# Mutating a helical minibinder against spore protein YabP

This site on YabP, a spore protein from Bacillota, poses a problem of mixed chemistry. Its strands and loops place aromatic and aliphatic side chains beside charged groups and accessible backbone, and burying a polar group without a partner is costly. All structures and outcomes here are computed, and none has been checked by experiment.

Target: MSENKLSLKPQNITLQDRERLNITGVNNVDSYNDTTIILSTIKGGLNIKGENLNISKLNLDDGSLKISGTINSLTYISKEGAPKNLLERLFK

Starting binder, 87 residues: SEEEEIELEAAELLAIAKELAAEAKDKRIKRRAINIISTFRRMMRNYRRQVAEAKSEEEREEALEFLKAIVKWFRRKVRRVEEEMQQ

The two are predicted to dock like this:
């Protein structure tokens, strides 16, 4: 049951023109401001950096998220998700 | 209406989150509560913009779905902080 839920669902990330970012497999939005969005996802914690970042759609039931703005980088933090201690360091 | 009920829940959650931020003795928990409130307000500002710019029933329905998602996210976050403060 739990293995089927987590390991069978692929994550997709689509970035159009560095301005429109679509992500699946999102478990939670951990932080969000104009320059940084931190997500917990089925493939780990994900740090999104950019300018004028905006979450325009969110569906936590199917794990989808749409972000607009200028995207500078997407960085996975770890395979095991965004650890609580790491998130606290990012919010100093 | 459904929108009014959801916005009432959001206001109640915001009041709880503010109280948790004020009462927290642990600096990490207090900072987390403050950040959750800030994130919530940013999402709500975007929701209000979507409502103001909506020109069709479909766009209004999309904004309502966004509001529902924001409140669901906020409820989870506030309850997590509340639990951490109790133990």
């Amino acid at each position: 049951m739990s293995e089927n839920k987590l390991s069978l669902k692929p994550q997709n990330i689509t970035l159009q023109d560095r301005e429109r970012l679509n992500i699946t497999g999102v478990n939670n939005v951990d932080s969000y401001n104009d320059t940084t969005i931190i997500l917990s996802t089925i493939k780990g914690g994900l740090n999104i950096k950019g300018e004028n970042l905006n979450i325009s759609k969110l569906n936590l039931d199917d794990g989808s998220l749409k972000i607009s703005g200028t995207i500078n980088s997407l960085t996975y933090i770890s395979k095991e998700g965004a650890p609580k201690n790491l998130l606290e360091r990012l919010f100093k | 209406s459904e929108e009014e009920e959801i916005e009432l829940e959001a206001a109640e959650l915001l009041a709880i989150a503010k109280e948790l931020a004020a009462e927290a003795k642990d600096k990490r928990i207090k900072r987390r509560a403050i950040n959750i409130i800030s994130t919530f307000r940013r999402m709500m500002r975007n929701y209000r913009r979507q409502v103001a710019e909506a020109k069709s029933e479909e766009e209004r329905e999309e904004a309502l779905e966004f509001l529902k998602a924001i409140v669901k996210w906020f409820r989870r976050k506030v309850r997590r902080v509340e639990e951490e403060m109790q133990q």

Helix 2 of the binder lies against target Y32 and I55, while helix 3 covers target L58 and L60 and forms salt bridges with D30, K57 and D61. Mutations are always in the binder. Each mutant is made from and compared with the reference, the best design so far, which is initially the starting binder.

## R32→F and R42→F

In helix 2, R32 has no lasting target contact, while R42 rests against target Y32 and N33 and forms a salt bridge with D34. Predicted affinity is about the same. F42 keeps the packing without the salt bridge, and F32 stays unengaged. The pose shifts and binder R76 pairs with target D61, so gains may offset losses.

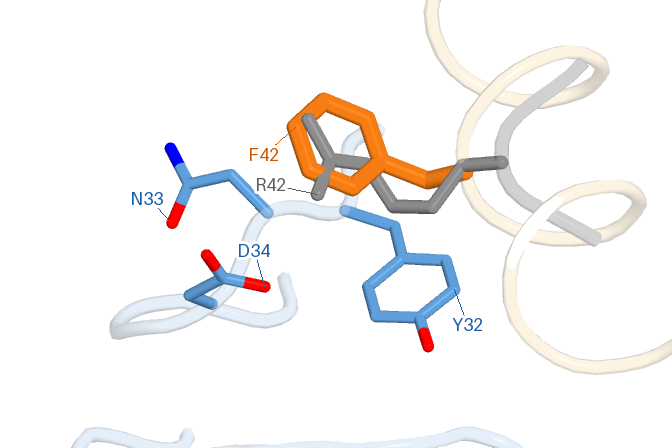
R42→F beside target Y32, N33 and D34, with the old side chain gray, the new one orange and target residues blue. Each close-up shows one of several predicted models, with close polar atoms joined by dashes; the description keeps to bonds found in a majority of the models.

## R31→A

R31, in helix 2, makes no consistent contact with the target. The calculation is indifferent to its replacement. Alanine makes none either, suggesting that this side chain contributes little.

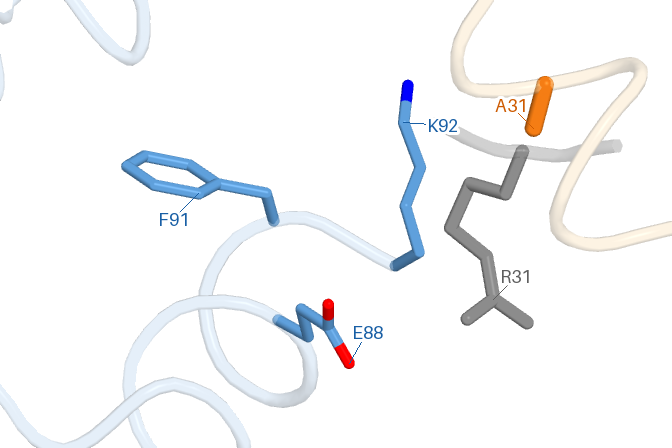
R31→A with target E88, F91 and K92.

## R28→N

Binder R28, earlier in helix 2, also lacks a regular partner. Predicted binding hardly moves. The asparagine finds no partner, though binder T39 gains a hydrogen bond to the target Y32 backbone and W73 loses touch with target L60.

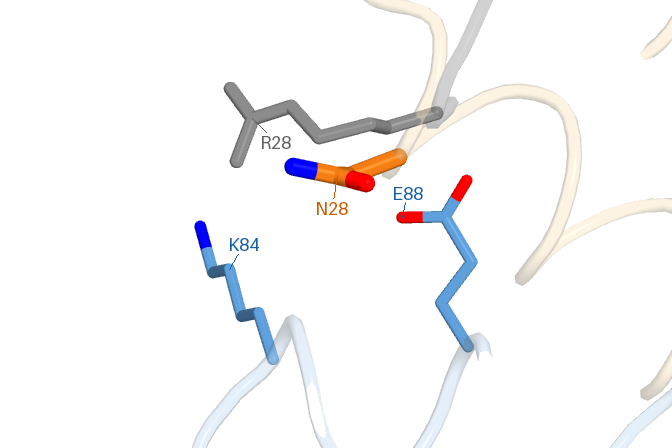
R28→N with target K84 and E88.

## N35→K, R49→E and E84→L

In helix 2, N35 has no stable contact and R49 grazes target N54; E84, in helix 3, is unengaged. This mutant is neither favored nor disfavored by the calculation. K35 brushes target S31 and the other two make no lasting contact, which probably explains why such changes in charge matter little.

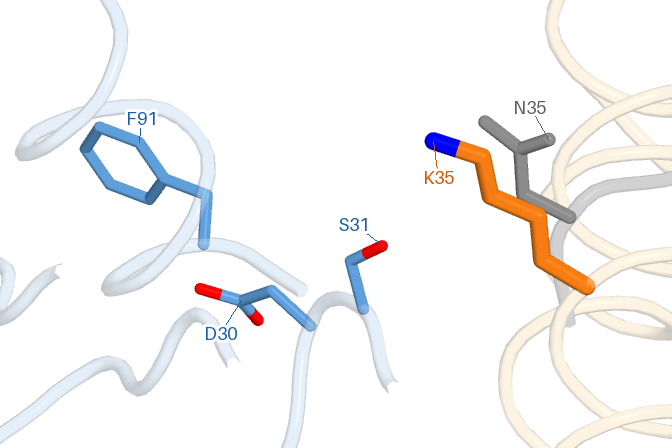
N35→K with target D30, S31 and F91.

## R28→G and E84→A

Neither R28 nor E84 of the binder holds on to the target. Shortening both leaves predicted affinity essentially unchanged. G28 only skims target F91 and A84 stays free, so both original side chains appear dispensable.

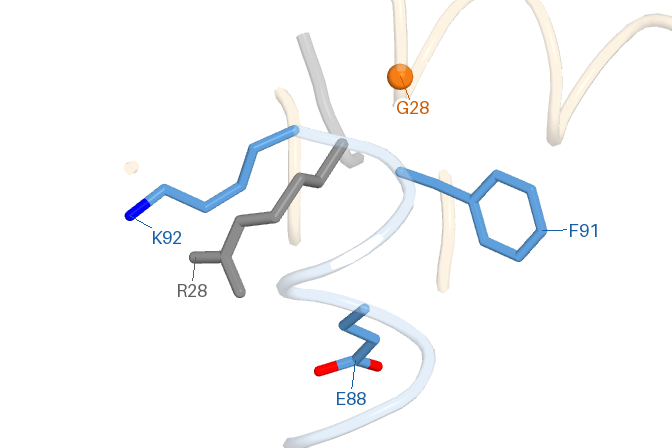
R28→G with target E88, F91 and K92.

## E62→L and F66→S

In helix 3, E62 forms a salt bridge with target K57, and F66 lies across target I55, S56, K57 and L58. The pair of mutations is predicted to diminish binding. No reliable pose emerges, so new contacts cannot be assigned. Losing a charge pair along with nonpolar cover is a plausible cause.

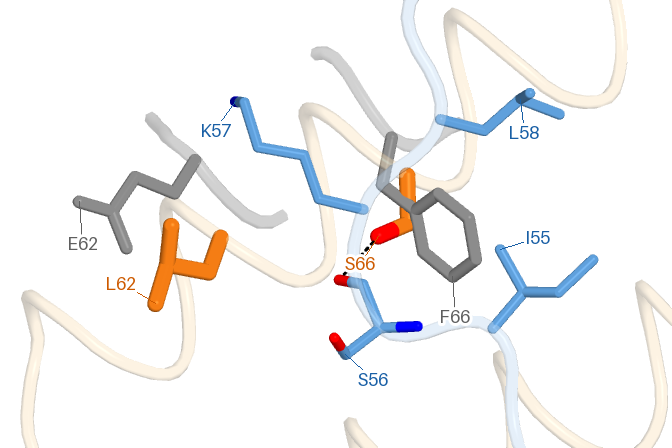
F66→S and E62→L with target I55, S56, K57 and L58.

## R32→A, R42→M and R49→Q

Of these helix 2 arginines, R42 engages target Y32, N33 and D34, R49 lightly touches N54, and R32 is free. The calculation finds little difference. In a shifted pose, M42 lies against the same residues as the arginine, A32 meets target L90, and Q49 has no partner. Packing at position 42 seems able to stand in for the salt bridge.

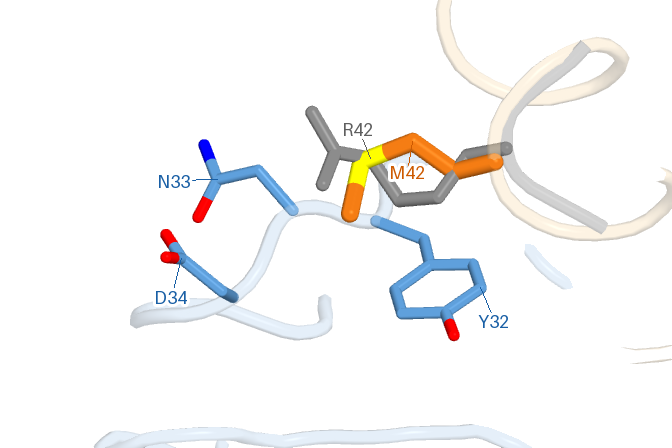
R42→M with target Y32, N33 and D34.

## R28→L

Here the unengaged binder R28 becomes hydrophobic. Predicted affinity stays level. L28 leans on target E88, and binder T39 bonds to the target Y32 backbone, but these additions evidently count for little.

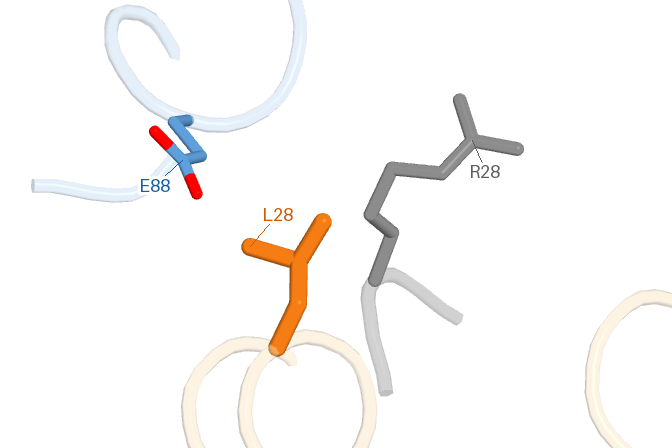
R28→L with target E88.

## N35→G, R42→H and A69→V

N35 is free, R42 contacts target Y32, N33 and D34, and A69, in helix 3, sits against target L58. The combination is disfavored by the calculation. The pose is too uncertain for contacts to explain why. Glycine and β-branched valine both suit helices poorly, which may contribute, but no mutation can be singled out.

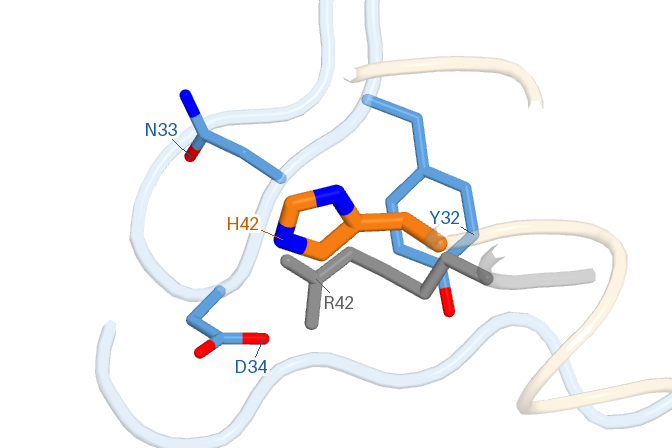
R42→H with target Y32, N33 and D34.

## A69→Q

Binder A69 offers only a methyl group to target L58. Glutamine is predicted to boost binding greatly, and this mutant becomes the reference. Q69 lies along target L58 and N59 and hydrogen-bonds to the L60 backbone and to D61. Binder K77 also gains a bond to the target V29 backbone. Glutamine probably succeeds because its methylenes preserve the packing while its amide reaches polar groups that alanine cannot.

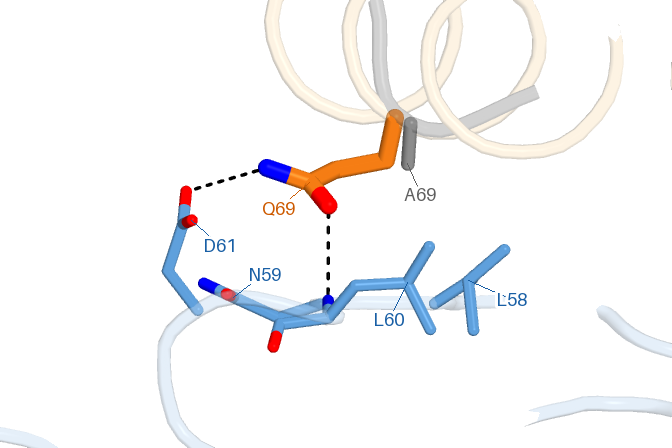
A69→Q with target L58, N59, L60 and D61.

## K72→A and R76→K

In helix 3 of the new reference, K72 rests on target L60 and pairs with D61, while R76 grazes target N27 and L60. Predicted affinity is much lower. Neither replacement maintains a contact, and binder K77 loses its backbone bond. The lost K72 interactions are the likeliest cause, although R76→K may share the responsibility.

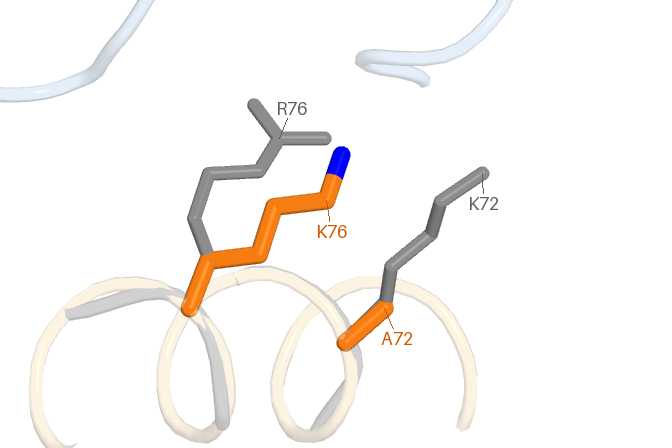
K72→A and R76→K, with the old binder laid onto the new pose and no target residue close enough to draw.

## T39→I, M43→I and F66→M

In helix 2, T39 and M43 both contact target Y32, and T39 also bonds to its backbone. F66 spans target I55 to L58. The calculation strongly disfavors this mutant. I39 touches target S31 and Y32 but has no hydroxyl for the bond, I43 meets Y32 and I55, and M66 reaches only S56. Binder W73 and K77 also lose contacts with target V29. The added hydrophobic packing apparently cannot repay these losses.

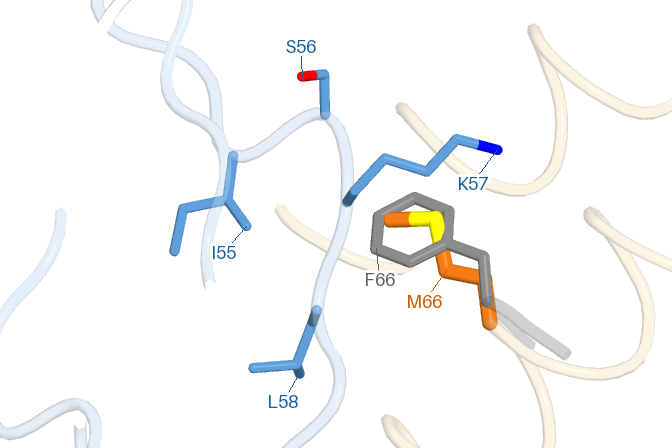
F66→M with target I55, S56, K57 and L58.

## Q50→E, K72→R and W73→F

Q50, in helix 2, bonds to the target S56 backbone, and K72 engages target L60 and D61. W73, in helix 3, covers target V29 and L58 and bonds to the V29 backbone. These mutations are predicted to diminish binding sharply. R72 preserves the lysine's contacts and F73 still packs, but E50 and F73 lack side-chain donors and both backbone bonds disappear, probably driving the decline. The Q69 bond to target D61 and the K77 salt bridge with target D30 go too.

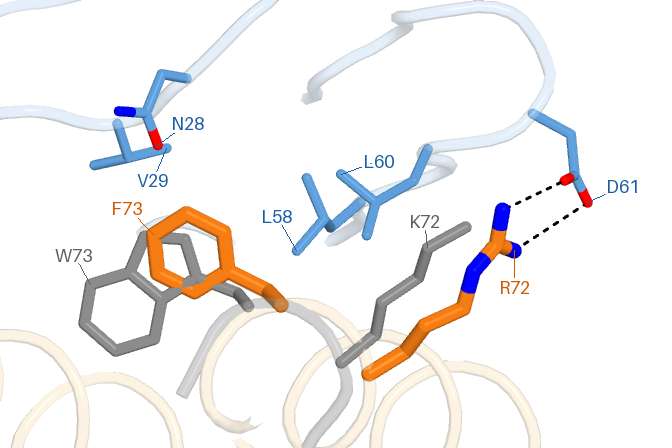
W73→F and K72→R with target N28, V29, L58, L60 and D61.

## Q50→M, F66→H and R76→S

Q50 bonds to the target S56 backbone, F66 covers target I55 to L58, and R76 is peripheral. Predicted affinity is lower. M50 merely brushes target S56, H66 contacts only K57, and S76 grazes N28. Binder N46 also loses its bond to the target I55 backbone, so a looser hold on this strand is a likely reason.

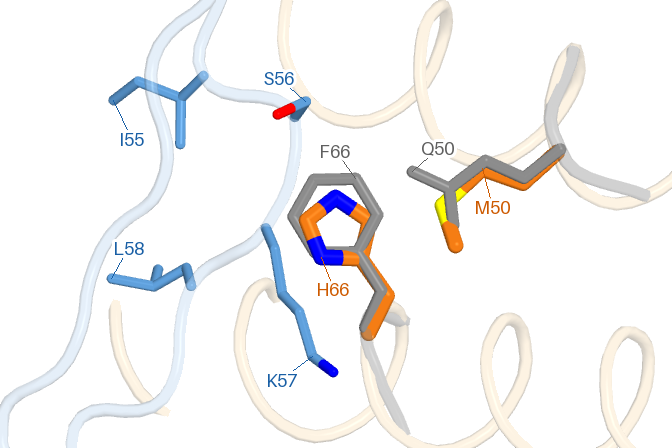
F66→H and Q50→M with target I55, S56, K57 and L58.

## R32→L, R42→F and F66→L

In the reference, R32 is free, R42 lies against target Y32 and N33, and F66 spans target I55 to L58. This mutant is favored by the calculation and becomes the reference. L32 stays free, L66 touches the same stretch only lightly, and F42 extends its packing to target D34, which gains a salt bridge with binder R45. That arrangement may help, but R42→F was also part of an earlier neutral mutant, so it cannot take the credit alone.

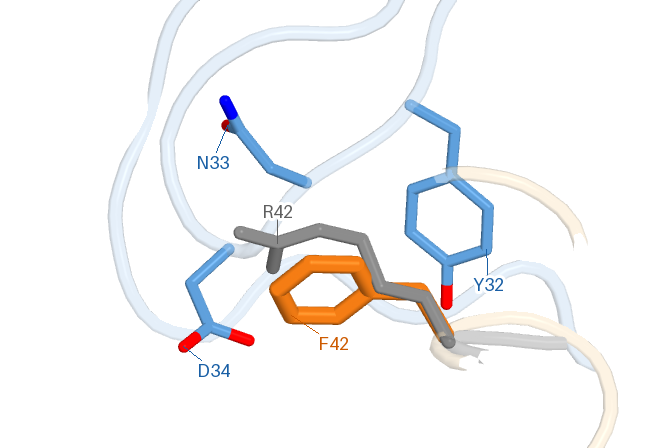
R42→F with target Y32, N33 and D34, the old binder laid onto the new pose.

## I36→V and N46→D

In helix 2, I36 has no regular contact and N46 bonds to the target I55 backbone. Predicted affinity is higher, and both mutations are kept. V36 remains unengaged, whereas D46 retains the backbone bond, packs against target Y32 and N54, and hydrogen-bonds to Y32. Binder M43 also gains contact with target I55. A carboxylate is a good acceptor for a tyrosine hydroxyl, making D46 the likelier contributor, though it is not tested alone.

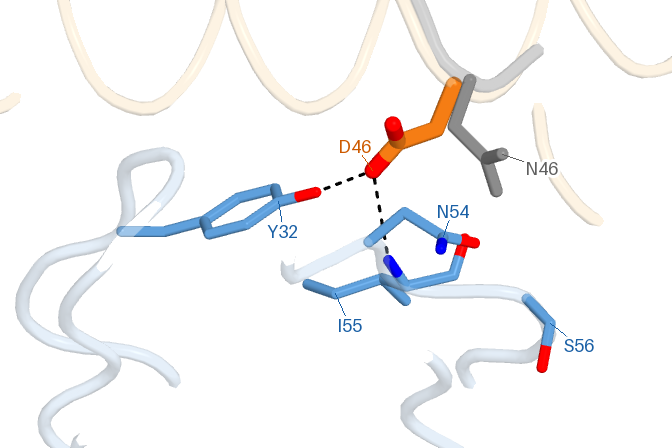
N46→D with target Y32, N54, I55 and S56.

## The resulting design and what YabP favors

The best design carries R32→L, I36→V, R42→F, N46→D, F66→L and A69→Q. Its modelled interface is confident, and its predicted affinity is far higher than that of the starting binder.

Final binder: SEEEEIELEAAELLAIAKELAAEAKDKRIKRLAINVISTFRFMMRDYRRQVAEAKSEEEREEALELLKQIVKWFRRKVRRVEEEMQQ

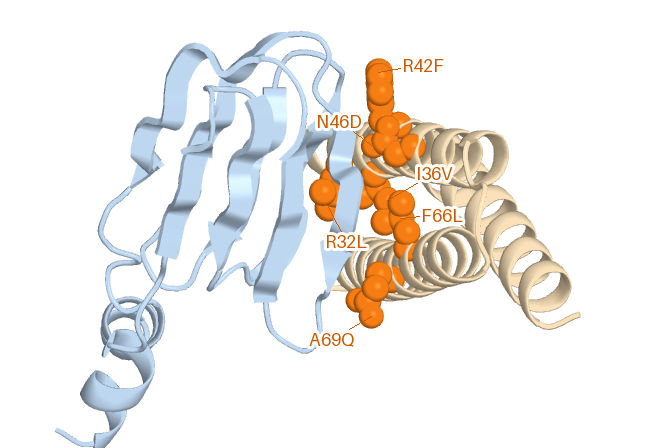
The final complex, with the target pale blue, the binder pale orange and the side chains that differ from the start as orange spheres.

The predictions favor side chains that combine packing with hydrogen bonds to the target backbone. The clearest case is glutamine at binder position 69, reaching target L60 and D61. Binder T39, D46, Q50 and W73 bond to the backbones of target Y32, I55, S56 and V29, respectively. Binder F42 and M43 add nonpolar cover around target Y32, while the positive charges of binder R45, K72 and K77 meet target D34, D61 and D30.

The calculations argue against removing the donors at binder positions 39, 50 and 73 or the long basic side chain at 72, although this evidence comes from combined mutations. Position 66 accommodates phenylalanine or leucine, whereas serine, methionine and histidine appear only in disfavored mutants. Changes at binder positions 28, 31, 49 and 84 make little predicted difference.